# A nanobody against a Desulfatibacillum OB-fold protein

The starting design is a nanobody that sits against a tRNA/helicase-type OB-fold nucleic acid binding protein from Desulfatibacillum, using its framework, CDR2 and CDR3. Every structure and binding outcome here comes from computation, not experiment.

Target: MEPEVWEKGCMESDRIRWCEDGRYVKACGRVIIIHTPPTKSGKRVMFITLEDARGLFDVTVFENVSKRCAKIVLSQTVLVVEGVVNRFGLRGVSILARNIRASRRAND

Starting nanobody: QVQLVESGGGLVQAGDSLRLACAASGITSNNYAIGWFRQAPGKEREYIARILLRNDSTYYADSVKGRYTISRDNAKNTAYLQMNSLKPEDTANYYCAAVDVGLGREGLGTFDYWGQGTQVTVSS

Computed backbone of the complex, before any changes:
Amino acid sequence: MEPEVWEKGCMESDRIRWCEDGRYVKACGRVIIIHTPPTKSGKRVMFITLEDARGLFDVTVFENVSKRCAKIVLSQTVLVVEGVVNRFGLRGVSILARNIRASRRAND
Amino acid sequence: QVQLVESGGGLVQAGDSLRLACAASGITSNNYAIGWFRQAPGKEREYIARILLRNDSTYYADSVKGRYTISRDNAKNTAYLQMNSLKPEDTANYYCAAVDVGLGREGLGTFDYWGQGTQVTVSS
């Protein structure tokens, strides 16, 4: 079996789950769910669940990145996310996005 | 609390079909994904399929695409994995798993809840 390669250098979701807090990672996945709940401050936060060949992973997007990438996130099937691993609670893992872009290979 | 129990595993011959069931309890909303994983001896666990309860959207790994079909009944308590054209390399323990993909979930990992597994053995 040869997996579909969306982007070079992406860490797979089942490896991201075990990364130490603060590790910089690059991940690629198909958009499954986007949540943009209201906040008391009015600042926009976006929560995205993505899927790759190994499973699901979560991305948290704070206002500064969300303002740049909202149209991409809402219009594209496959995203490339770069950011830092954030561990929270007992088992929580999310990528705090520093940059999000469309995958070039999603248009092939 | 979400609990998952797999059933339907067994010994079959290459080319046969087999249907696995995942009985789920404690799922209280449509914001869950139910997935199937498998693990052969000495190999890493492989994510093979999932269904989103909100809209029945499905995903299949390339290794099983075209041969396996995931589904669920309308009662939302059981997911199924129909496995056709089975091969010896499909031999593995099969696990169902669940995760809340909606708002308010805590401890987000790839999948948070796991069944005990059911063995599928495909002889040539």
């Amino acid at each position: 079996m040869e997996p579909e390669v969306w982007e070079k250098g992406c860490m797979e979701s089942d490896r991201i789950r075990w990364c130490e807090d603060g590790r910089y990672v690059k991940a690629c996945g198909r958009v499954i769910i986007i949540h943009t709940p209201p906040t008391k401050s009015g600042k926009r936060v976006m929560f995205i669940t993505l899927e790759d060949a190994r499973g699901l992973f979560d991305v948290t997007v704070f206002e500064n990145v969300s303002k740049r990438c909202a149209k991409i996130v809402l219009s594209q099937t496959v995203l490339v996310v770069e950011g830092v691993v954030n561990r929270f609670g007992l088992r929580g893992v999310s990528i705090l996005a520093r940059n999000i872009r469309a995958s070039r290979r999603a248009n092939d | 609390q979400v609990q998952l129990v797999e059933s339907g595993g067994g010994l079959v011959q290459a080319g046969d079909s087999l249907r696995l069931a995942c009985a789920a309890s404690g799922i209280t909303s449509n914001n869950y994904a139910i997935g199937w994983f498998r693990q052969a001896p000495g190999k890493e666990r492989e994510y093979i399929a999932r269904i989103l309860l909100r809209n029945d959207s499905t995903y299949y790994a390339d290794s099983v695409k075209g041969r396996y079909t995931i589904s669920r009944d309308n009662a939302k308590n059981t997911a199924y994995l129909q496995m056709n054209s089975l091969k010896p390399e499909d031999t593995a323990n099969y696990y169902c798993a669940a995760v809340d993909v909606g708002l308010g979930r805590e401890g987000l990992g790839t999948f948070d809840y796991w069944g005990q597994g059911t063995q599928v053995t495909v002889s040539s």

Numbering runs sequentially along each chain, with no antibody scheme, and residues are the nanobody's unless marked as the target's. Framework residues E44, R45 and Y47 meet the target's E51–G55 stretch. In CDR2, R50 forms a salt bridge with target E51, and L52 rests on target I32. In CDR3, V101 and F111 lie against target I33 and L56.

1. What does Y59N do in CDR2? Predicted binding is sharply reduced. The tyrosine lies against target E51, whereas the mutant cannot be placed on the target with confidence. Asparagine may be too short to cover this surface.

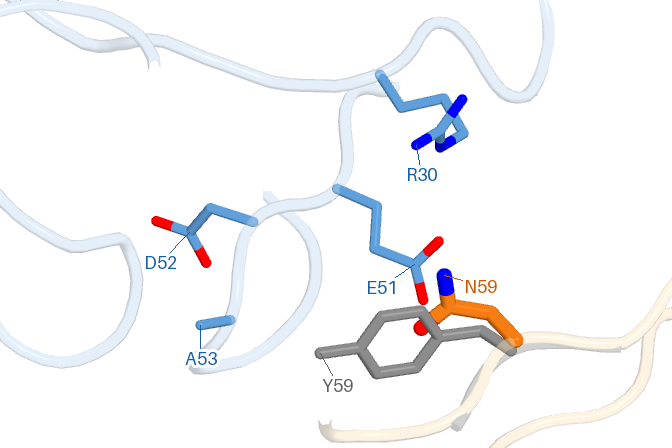
Y59N overlaid on the earlier pose near target R30 and E51, with the old side chain gray, the new one orange and target residues blue. Here and below, any dashes link polar atoms that lie close in one sampled model; the discussion ignores those that don't recur across predictions.

2. How does L108K+G109A fare in CDR3? Predicted binding is essentially unchanged, and the starting design remains the running best. Both positions only graze the target, around its D58, before and after. They probably contribute little in this pose.

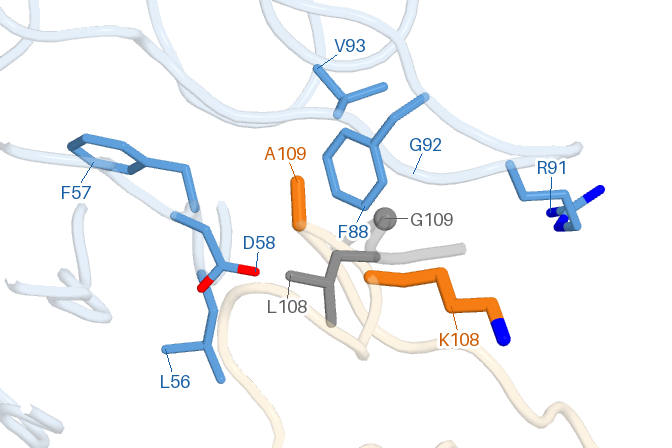
L108K+G109A beside target L56, D58 and R91.

3. What happens with A33L+L103F, in CDR1 and CDR3? This mutant is predicted to bind better and becomes the running best. L33 settles against target L56, which alanine only brushed. F103 turns a glancing contact with target H35 into a backbone hydrogen bond and lies against target H35 and F47, although L52 leaves target I32. Larger hydrophobic side chains plausibly suit these patches, but neither substitution is tested alone.

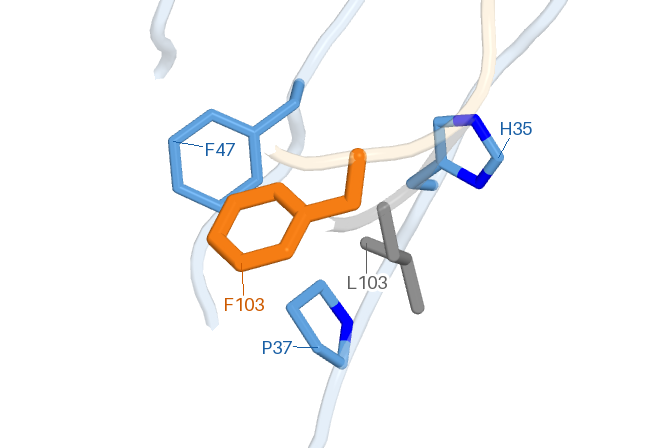
L103F beside target H35, P37 and F47.

4. Does L108W+F111T help? The calculation disfavors it. Position 108 moves from the fringe of target R17 and R91 onto target F47, while T111 gives up the phenylalanine's hold on target L56. V99 now touches that target leucine, but perhaps replaces the ring poorly.

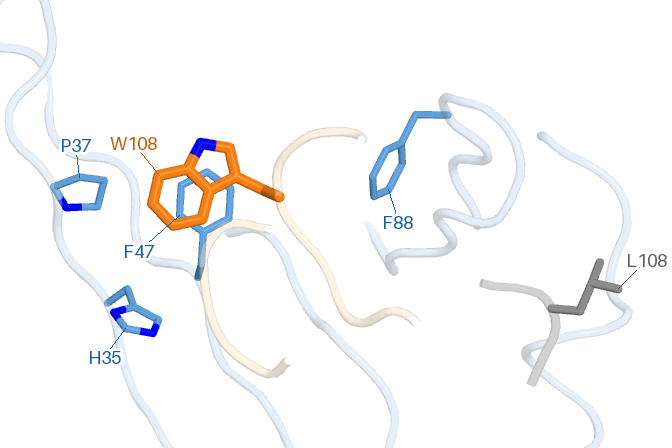
L108W near target H35, F47 and F88, with the old binder overlaid on the new pose.

5. What about F103L+T110R? It is predicted to bind more weakly. Back as leucine, position 103 loses its contacts with target H35 and F47. Position 110 leaves target L56 for target R17 and R91, bringing positive charges together. Either change could be costly, despite new contacts from R105 to target F47 and from L108 to target D58.

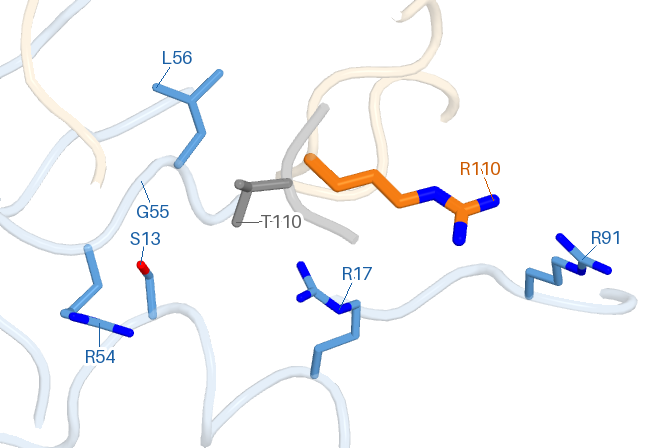
T110R among target R17, L56 and R91.

6. How does N31V+R105K, spanning CDR1 and CDR3, turn out? Predicted binding is greatly reduced, and no reliable pose emerges. N31 only skims target I33, as R105 does target D58, so the contacts do not explain the loss.

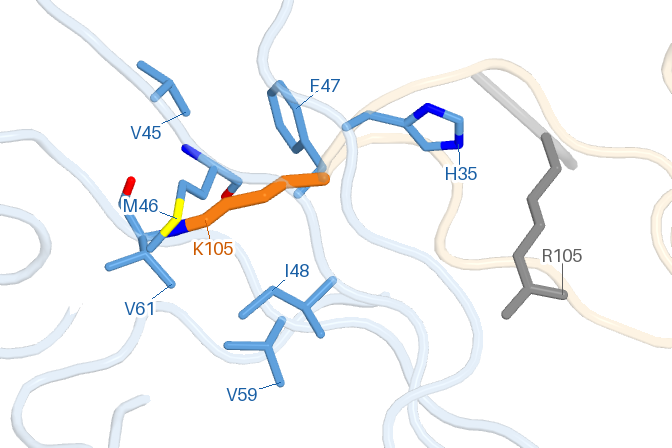
R105K overlaid on the earlier pose near target H35 and F47.

7. What comes of R105E+G107D? The calculation strongly disfavors the pair and finds no dependable placement. In the running best, R105 is near target D58, and the G107 backbone hydrogen-bonds to target R17. The new acids might be repelled by that target aspartate, or the loop may need glycine's flexibility.

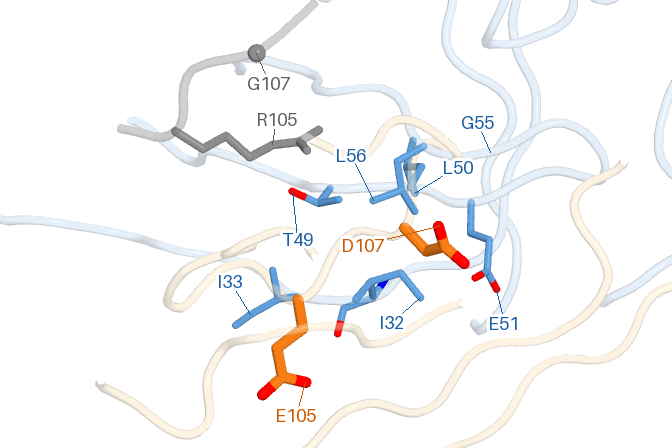
R105E+G107D overlaid on the earlier pose near target T49, E51 and L56.

8. And V101L+T110S? Predicted binding is improved, so both substitutions carry forward. L101 keeps valine's contact with target I33 and its backbone hydrogen bond to target H35. S110 touches target L56 more lightly than threonine did, and L33 slips off it. These contacts offer no clear reason for the gain.

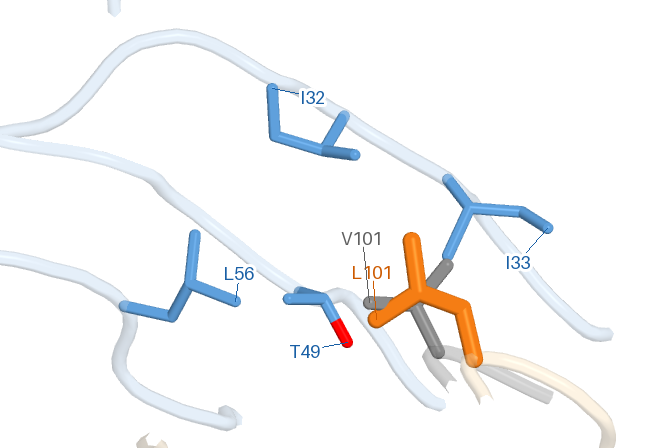
V101L beside target I32, I33 and T49.

9. What does G107E do alone? The mutant is predicted to bind far worse, with no trustworthy pose. The glycine sits at the edge of target R91, G92 and V93. Even with a target arginine nearby, glutamate fails, which suggests that space or backbone shape matters more here than charge pairing.

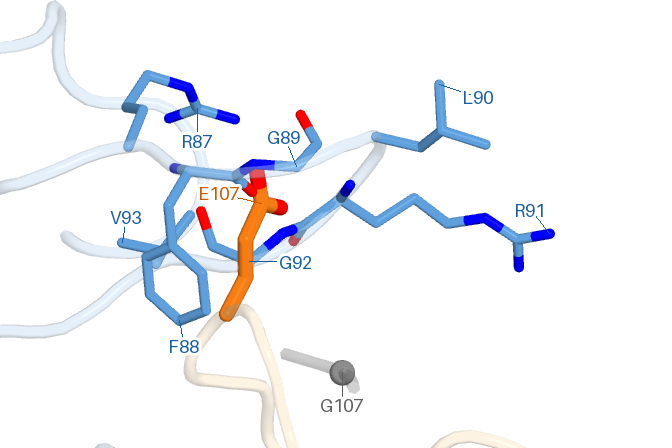
G107E overlaid on the earlier pose near target R91, G92 and V93.

10. How does G102R+L108F compare? Predicted binding is steeply reduced, and the placement becomes uncertain. G102 lies just within reach of target H35, while L108 rests against target R17 and R91. Added bulk could disturb the loop at either position.

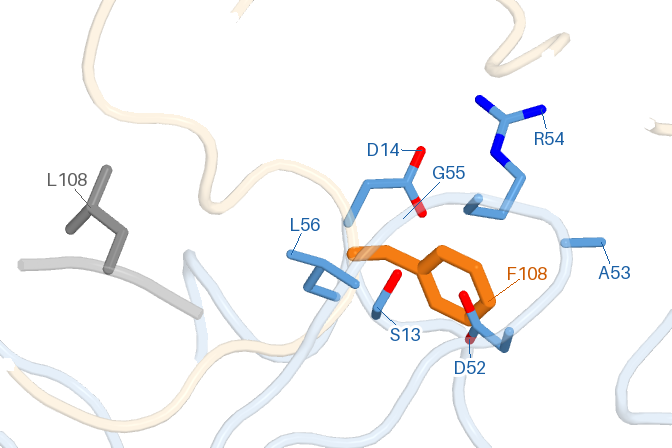
L108F overlaid on the earlier pose near target D14, R54 and L56.

11. What is the effect of G109S? It is predicted to bind more tightly and becomes the running best. Where glycine made only faint contacts, serine hydrogen-bonds to target T49 and D58, adds backbone bonds to target R17 and D58, and nestles against target L56. Nanobody R54 and L101 also gain contacts with target I33 and T49, respectively. The small hydroxyl probably anchors the loop, something the earlier alanine could not offer.

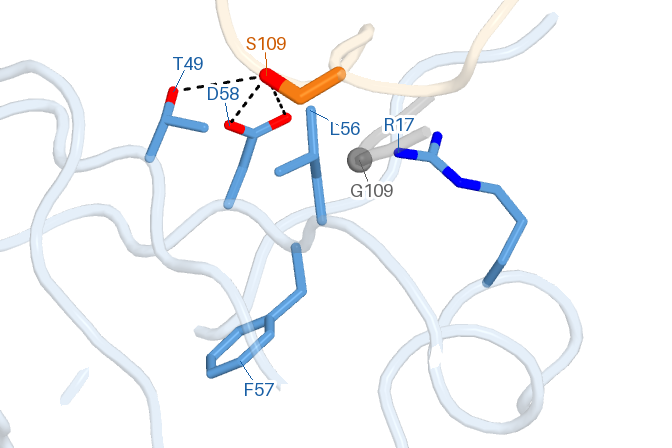
G109S among target R17, T49, L56 and D58.

12. What follows from R50G in CDR2? It is heavily disfavored by the calculation, which yields no convincing complex. Glycine removes the salt bridge to target E51. That pairing appears to outweigh any repulsion between R50 and nearby target R30.

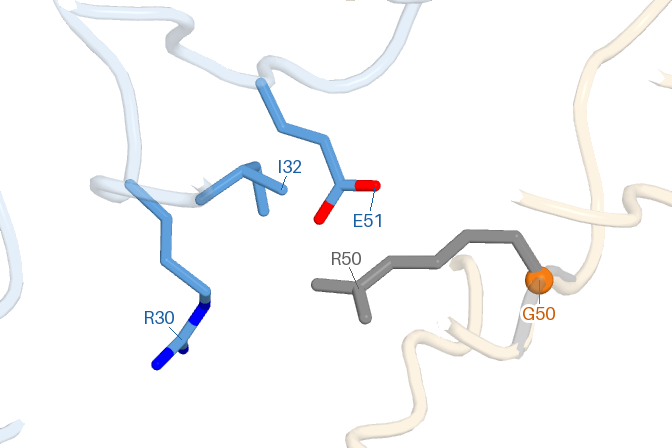
R50G overlaid on the earlier pose near target R30, I32 and E51.

13. How does G107Y+L108H do? This mutant is predicted to bind worse. Y107 lies against target F47 and D58 and keeps the backbone bond to target V93, but loses those to target R17 and D58. H108 stays on target R91 without leucine's backbone bond to target D58. S109 also loses its bond to target T49, and new contacts from F103 and R105 apparently do not compensate.

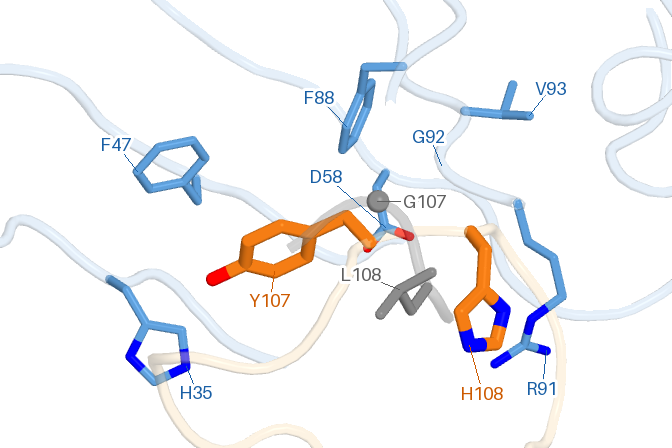
G107Y+L108H near target F47, D58, R91 and V93.

14. What about G107Y by itself? Predicted binding is reduced, so the tyrosine alone is enough to cause a loss. It leans on target R91, and glycine's backbone bonds to target R17, D58 and V93 disappear. F103 gains target F47 as E106 loses it. Together with the aspartate and glutamate results, this suggests the loop needs glycine here.

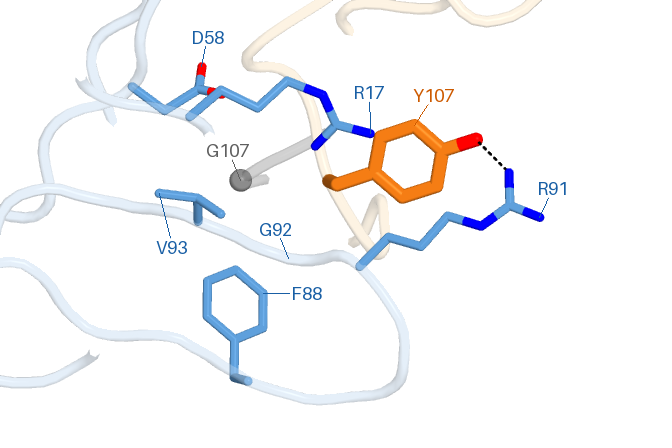
G107Y near target R17, D58, R91 and V93.

15. What does Y59R bring? The calculation favors it, and it joins the running best. Position 59 shifts from target E51 to target R30, despite the shared positive charge. L52 regains target I32, while nanobody R54 and L101 lose contact with target I33. Like tyrosine, arginine may supply reach that asparagine lacks, though the contacts do not clearly explain its advantage.

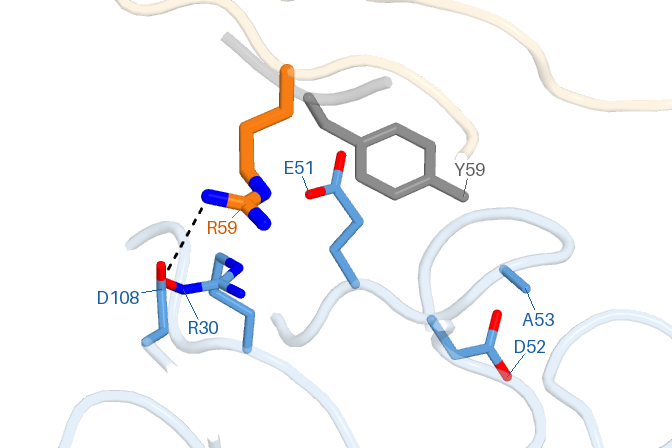
Y59R near target R30, E51 and D108.

16. What happens with R50E+R59W? The mutant is predicted to bind much more weakly, and in a different pose. E50 leaves target E51 for a salt bridge with target R98 and a hydrogen bond to target N64. W59 leaves target R30 for those same residues. As with R50G, losing the original salt bridge is a likely cause, although tryptophan may contribute.

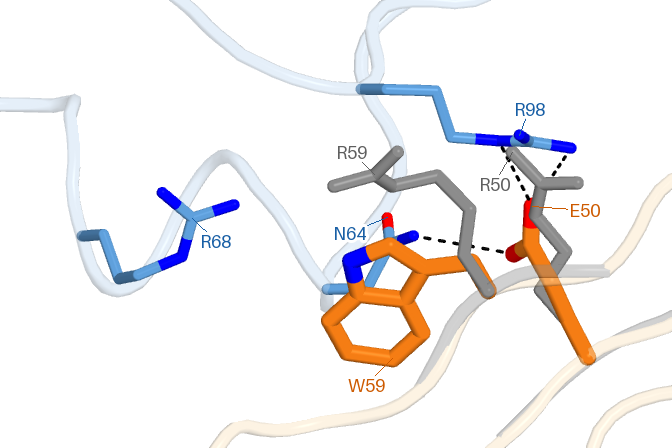
R50E+R59W near target N64, R68 and R98, with the old binder overlaid on the new pose.

The best design overall is mutant 15, carrying A33L+Y59R+V101L+L103F+G109S+T110S. It is predicted to bind far better than the starting design, with a confidently modelled interface.

Final nanobody: QVQLVESGGGLVQAGDSLRLACAASGITSNNYLIGWFRQAPGKEREYIARILLRNDSTRYADSVKGRYTISRDNAKNTAYLQMNSLKPEDTANYYCAAVDLGFGREGLSSFDYWGQGTQVTVSS

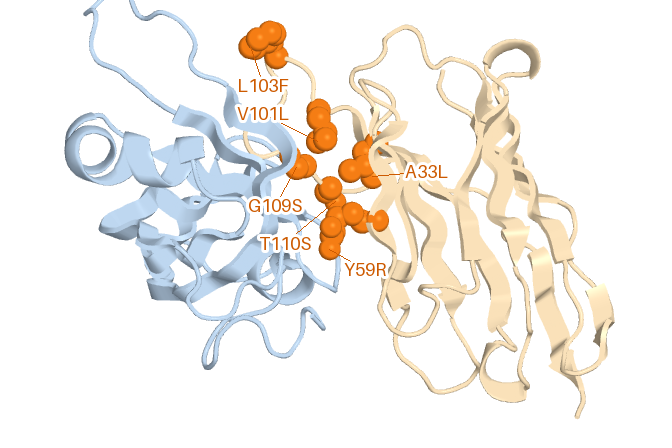
The final complex, with the target pale blue, the nanobody pale orange and side chains that differ from the start as orange spheres.

So what does this target want? At its E51–G55 stretch, the predictions favor R50 paired with target E51, alongside Y47 and the salt bridge from E44 to target R54. A long side chain at 59 is preferred, with arginine the best of those tried. Hydrophobic L33 and F111 cover target L56, and aromatic F103 meets target H35, although these positions were only varied in pairs.

In CDR3, the predictions favor glycine at 107 and a small hydroxyl at 109, letting the loop hydrogen-bond to target R17, T49, D58 and V93, while L108 and D112 engage target R91. They argue against replacing R50 or G107, or putting asparagine at 59. Aromatic rings at 108, substitutions at 105 and arginine at 102 or 110 also appear only in disfavored mutants, but always with a second substitution, so those warnings are less certain.